Interviewer: The target is ribosome-binding factor A from Sulfurimonas sp.

Target sequence: MTEAQIKLKRTESVLLELVPKALGQMNDKRLHELDILEVKCSRGKSDAKVYINPHQLKEQEKRDYLKLLRKARPIVETFCLKDQGWYRCPTFTFEFDEQLEKSKNIDDLFSKIAKRNKDEEEA

Starting minibinder: GEEEEEEEEFSESLLRRIVRYAALQLKRLIREIKEENGKKMSPEEIKRKIARLKKEFRPALRELLKKHGGKYDQSDFLKEFERELQ

Here is the predicted structure of the unmutated complex.
Amino acid sequence: MTEAQIKLKRTESVLLELVPKALGQMNDKRLHELDILEVKCSRGKSDAKVYINPHQLKEQEKRDYLKLLRKARPIVETFCLKDQGWYRCPTFTFEFDEQLEKSKNIDDLFSKIAKRNKDEEEA
Amino acid sequence: GEEEEEEEEFSESLLRRIVRYAALQLKRLIREIKEENGKKMSPEEIKRKIARLKKEFRPALRELLKKHGGKYDQSDFLKEFERELQ
């Protein structure tokens, strides 16, 4: 692993912590529940792709969330800049994670654990 | 019965996203237990309920990594999961 790759992964790790924090501080509560799964920076750190859990949202709902995120983008970028003291922040592109969506067995597995735990409490 | 297990290998990137997804789901459930039951349950009951969730999530994730993680070291992903829970 090169020095440049190490620095890039470090930036990705920092952004993975900061992006959810920035979204969670916004007034629009819909942004608070978005799961940020990965931040992938381009070489040179000019762009960063933010992968979001689709949560079985319908296509129209995904489009609505992406509109909200595009409006929120400059606020998120400013938050990251201020937190890190960076001169420049990558430009964020928000995407729903379609690969995870196609792996529906994963969501079902953990949802069953959550349901079982709740049912035991009520019994 | 080995048909499903042998053919669905996931990329490293997808495996990392799954690990984070699982950690985020568990964190959400823990938060809900504390907020919805904090006044109705003792601290010890809350602690036990959280421990039970962790005991169920860890094996489920391990099994998924075994099934789909093929050539990748499962211990690295499990360490990442535990780190995400903190």

Designer: All structures and binding effects here are computed predictions, not experimental measurements.

Interviewer: The first trial combines R17->Y and L24->A in the binder's first helix. What happens?

Designer: Predicted affinity falls sharply. R17 lies against the target's L37 and Y51 and forms salt bridges with E38 and D97, while L24 rests on target D35. Tyrosine has no positive charge and alanine has less reach, but the variant cannot be placed reliably, and this trial cannot separate the mutations.

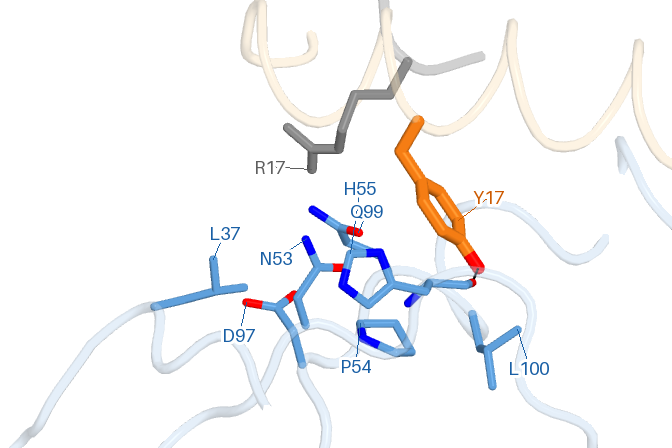
R17->Y with target L37, D97 and L100; close-ups show the old side chain in gray, the new in orange and target residues in blue. These views use one predicted model apiece and draw its polar contacts as dashes; the text goes by what most predictions agree on, which may be fewer bonds.

Interviewer: What about L14->F, in the same helix?

Designer: It brings a large predicted gain and enters the working design. Leucine meets the target's Q99, while phenylalanine also reaches L100. The broader ring probably buries more nonpolar surface.

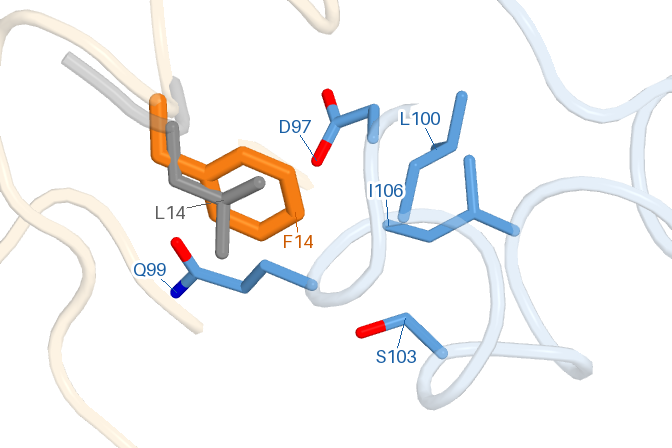
L14->F with target Q99, L100 and I106.

Interviewer: And reversing a charge in the second helix, with E56->K?

Designer: Predicted affinity is about level, so E56 stays. Both side chains lie against target I113. Lysine pairs with target E120, but the binder's R52 loses that partner, so one salt bridge seems simply to replace another.

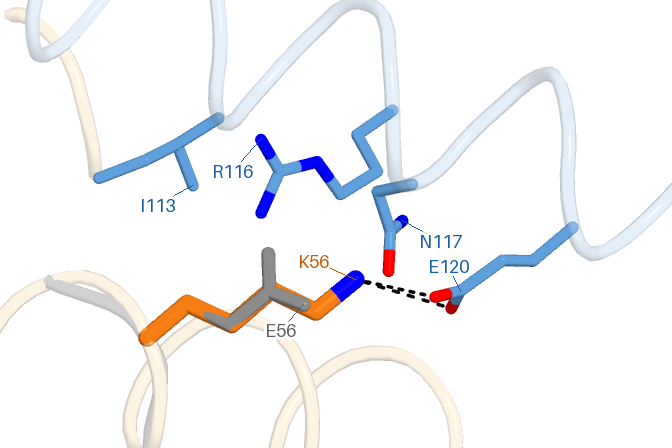
E56->K with target I113, R116 and E120.

Interviewer: The next trial pairs F14->L with L24->Y.

Designer: That comes out far behind in the prediction. Tyrosine keeps the contact with target D35, adds L37 and hydrogen-bonds to the I36 backbone, but leucine at 14 gives up target L100. Undoing the earlier gain plausibly contributes, leaving tyrosine's own effect uncertain.

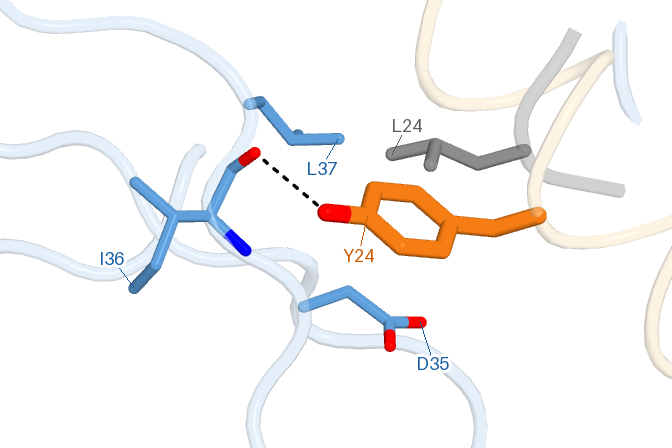
L24->Y with target D35, I36 and L37.

Interviewer: What does R52->Q do in the second helix?

Designer: It is predicted to be harmless, with no gain to carry forward. The salt bridge to target E120 goes, and glutamine finds no lasting partner. That bridge may be dispensable, or offset as binder F14 reaches target I106 and binder Q25 bonds to target D35.

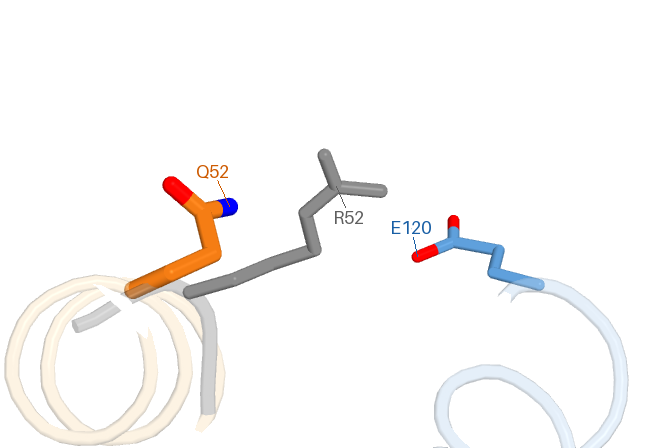
R52->Q with target E120.

Interviewer: And N37->K, far along the first helix?

Designer: Predicted affinity hardly moves, and N37 remains. Asparagine only grazes target E121, whereas lysine rests against it and forms a salt bridge. An exposed ion pair may barely repay the cost of shedding water.

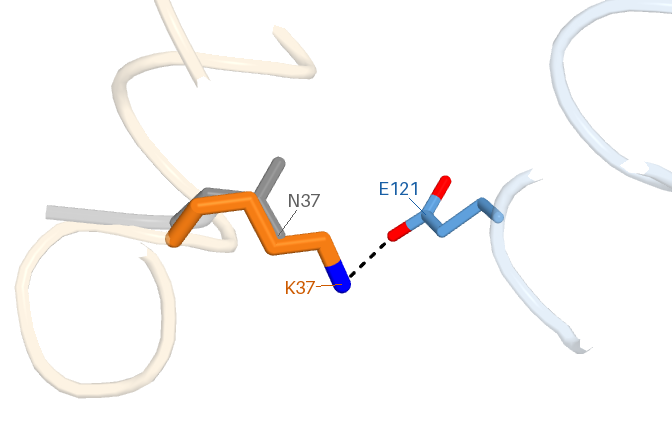
N37->K with target E121.

Interviewer: Suppose R52->Q comes together with E32->D.

Designer: The prediction is essentially unchanged, and neither is kept. The shorter aspartate loses a faint touch on target K118, and glutamine trades the bridge to target E120 for glancing contact with it and N117. Neither original contact looks essential.

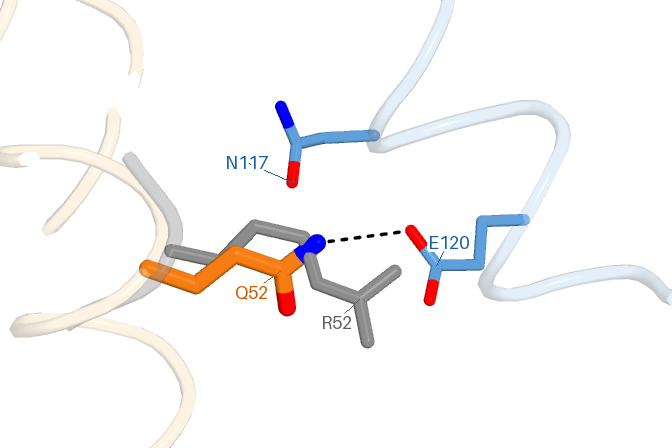
R52->Q with target N117 and E120.

Interviewer: How does L24->R fare alone?

Designer: Predicted affinity is lower. Arginine keeps leucine's contact with target D35, adds a salt bridge to it and bonds to the I36 backbone. However, binder R28 loses its bridge to D35, and binder R20 shifts its backbone bond from I36 to L37. The newcomer may be competing with its neighbours.

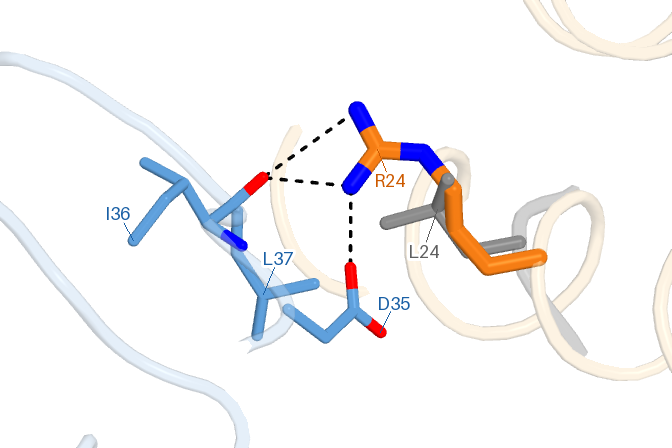
L24->R with target D35, I36 and L37.

Interviewer: Next come E36->R in the first helix and R52->K in the second.

Designer: Predicted affinity rises, and both join the working design. E36 has no stable partner, but arginine lies along target K118 and E121, forming a salt bridge with the latter. Lysine preserves the bridge to target E120, and binder N37 now bonds to E121. Replacing an acid near target glutamates plausibly helps, though neither mutation is tested alone.

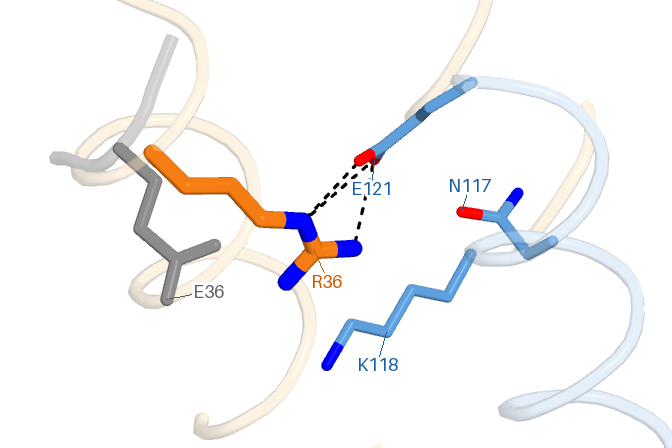
E36->R with target N117, K118 and E121.

Interviewer: What about I33->H, a helical turn away?

Designer: That is a large predicted loss. Isoleucine only brushes target N117 and E121, and histidine makes no lasting contact. Farther off, binder F14 and Y21 both lose target I106, and Y21 loses its bond to target D107. Perhaps isoleucine supports the packing that positions the helix; its direct contacts don't explain the drop.

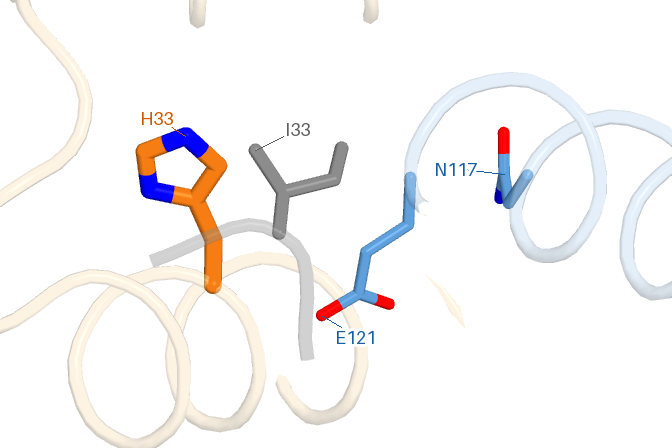
I33->H with target N117 and E121.

Interviewer: And I18->Y with L29->Y, both in the first helix?

Designer: Predicted affinity drops steeply. Position 18 leaves target I106 for L100, F110 and the D107 backbone, while position 29 stays on target A114. Binder F14 and Y21 also lose I106. Extra bulk may disrupt a close nonpolar fit, but either tyrosine could be responsible.

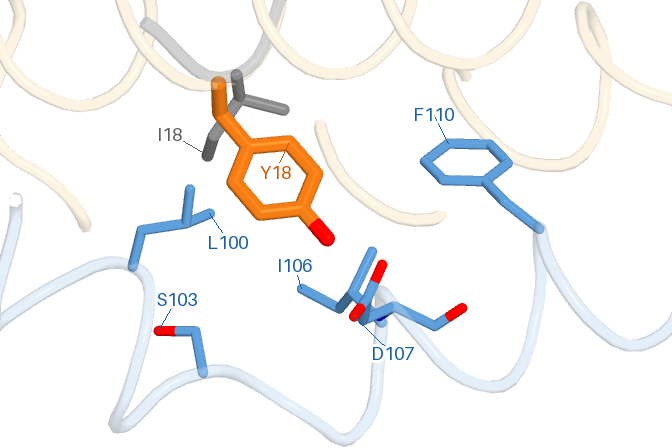
I18->Y with target L100, I106, D107 and F110.

Interviewer: What if R17->Y is the only mutation?

Designer: It is predicted to be very harmful, again with no trustworthy bound arrangement. This time the loss belongs to position 17. A neutral ring cannot reproduce arginine's salt bridges to target E38 and D97, which probably anchor this end of the helix.

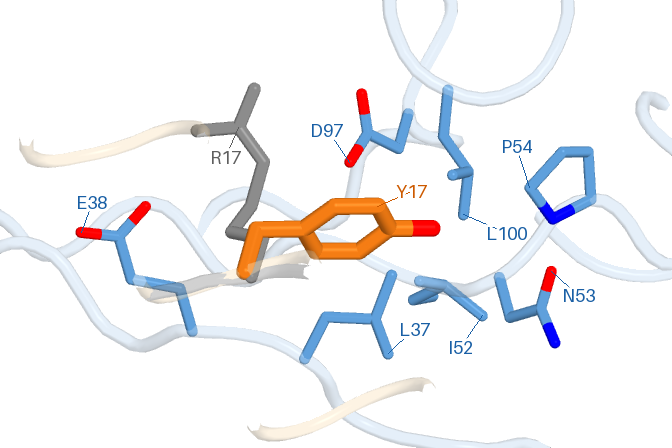
R17->Y laid onto the working design's pose, with target L37, E38 and D97.

Interviewer: In the second helix, how do K49->F and L64->I fare?

Designer: They come out behind in the prediction. Phenylalanine still touches target N117 and E121, but without lysine's hydrogen bonds to N117 or salt bridge to E121. Binder R36 also stops resting on target K118 and E121. Isoleucine keeps leucine's target partners, I106, L109 and F110, so I suspect position 49 without being able to isolate it.

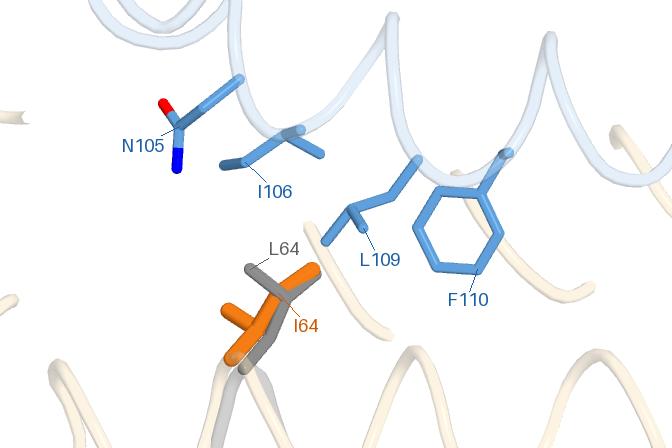
L64->I with target I106, L109 and F110.

Interviewer: And Q25->K with I33->M in the first helix?

Designer: There is no clear predicted gain or loss, so the working design stands. Position 25 exchanges faint contacts with target D35, N53 and H55 for a salt bridge to D107 and contact with F110. Methionine, like isoleucine, skims target E121. Its nonpolar chain may fill the role histidine could not, although the mutations could be offsetting each other.

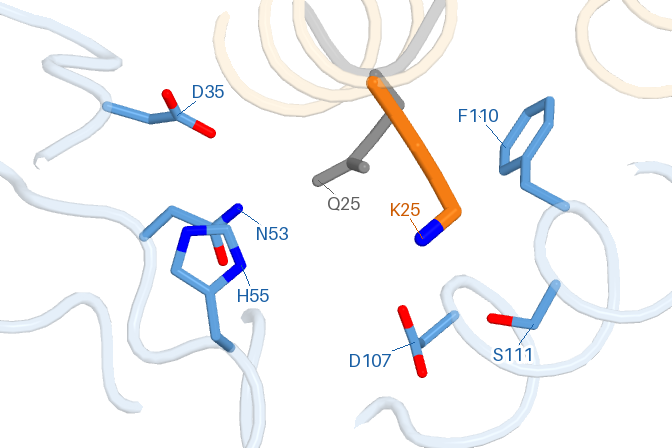
Q25->K with target D35, D107 and F110.

Interviewer: Now K49->F is combined with E80->R, in the third helix.

Designer: Predicted affinity is much lower. Phenylalanine retains only contact with target E121, losing lysine's polar bonds, and binder R36 again loses its snug fit on target K118 and E121. Neither residue at 80 engages the target. Both K49->F variants lose ground, but contacts don't settle why this one loses more.

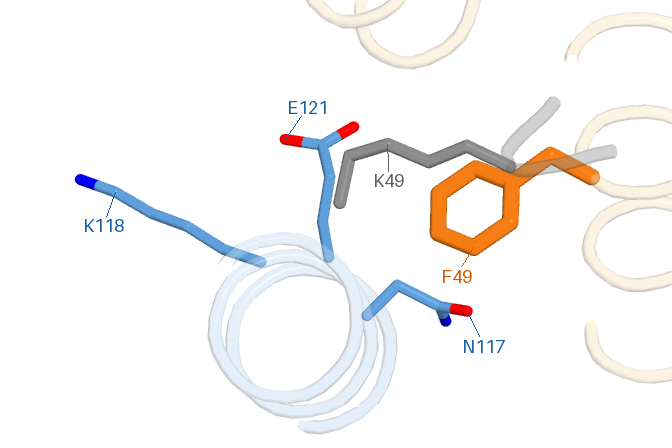
K49->F with target N117, K118 and E121.

Interviewer: What about R17->K with L24->V?

Designer: The pair gives a predicted loss. Lysine keeps the salt bridges to target E38 and D97 and gains Q99 and L100, but leaves L37 and Y51. Binder S13 also loses its bond to E38. Valine still touches target D35. Charge alone may not replace arginine's broad, flat tip, though valine could share the blame.

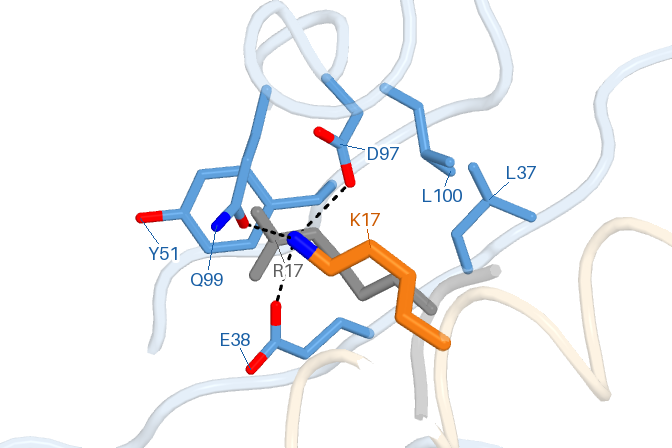
R17->K with target L37, E38, Y51 and D97.

Interviewer: Which design is best overall?

Designer: The one carrying L14->F, E36->R and R52->K. Its predicted affinity is far higher than the starting design's, and its interface is modelled with confidence.

Final sequence: GEEEEEEEEFSESFLRRIVRYAALQLKRLIREIKERNGKKMSPEEIKRKIAKLKKEFRPALRELLKKHGGKYDQSDFLKEFERELQ

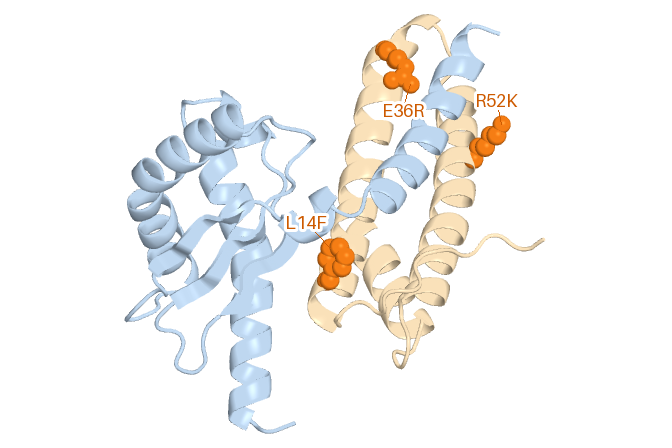
The final complex, with the target in pale blue, the binder in pale orange and the mutated side chains as orange spheres.

Interviewer: So what does this target want from a binder?

Designer: The predictions favor arginine at binder position 17, pairing with target E38 and D97, and phenylalanine at 14, covering target Q99, L100 and I106. Binder I18, Y21, A22, F57, A60 and L64 supply largely nonpolar cover for the target's I106, L109, F110 and I113, though most are never varied. Near target N117, E120 and E121, the best design has positive side chains at 36, 49 and 52, with the charge at 52 apparently optional.

The predictions also favor keeping leucine at 24 and a nonpolar side chain at 33. They argue against tyrosine at 17, arginine at 24, histidine at 33 and paired tyrosines at 18 and 29, and less certainly against phenylalanine at 49. An added salt bridge is no guarantee of a predicted gain, especially when it takes a neighbour's partner.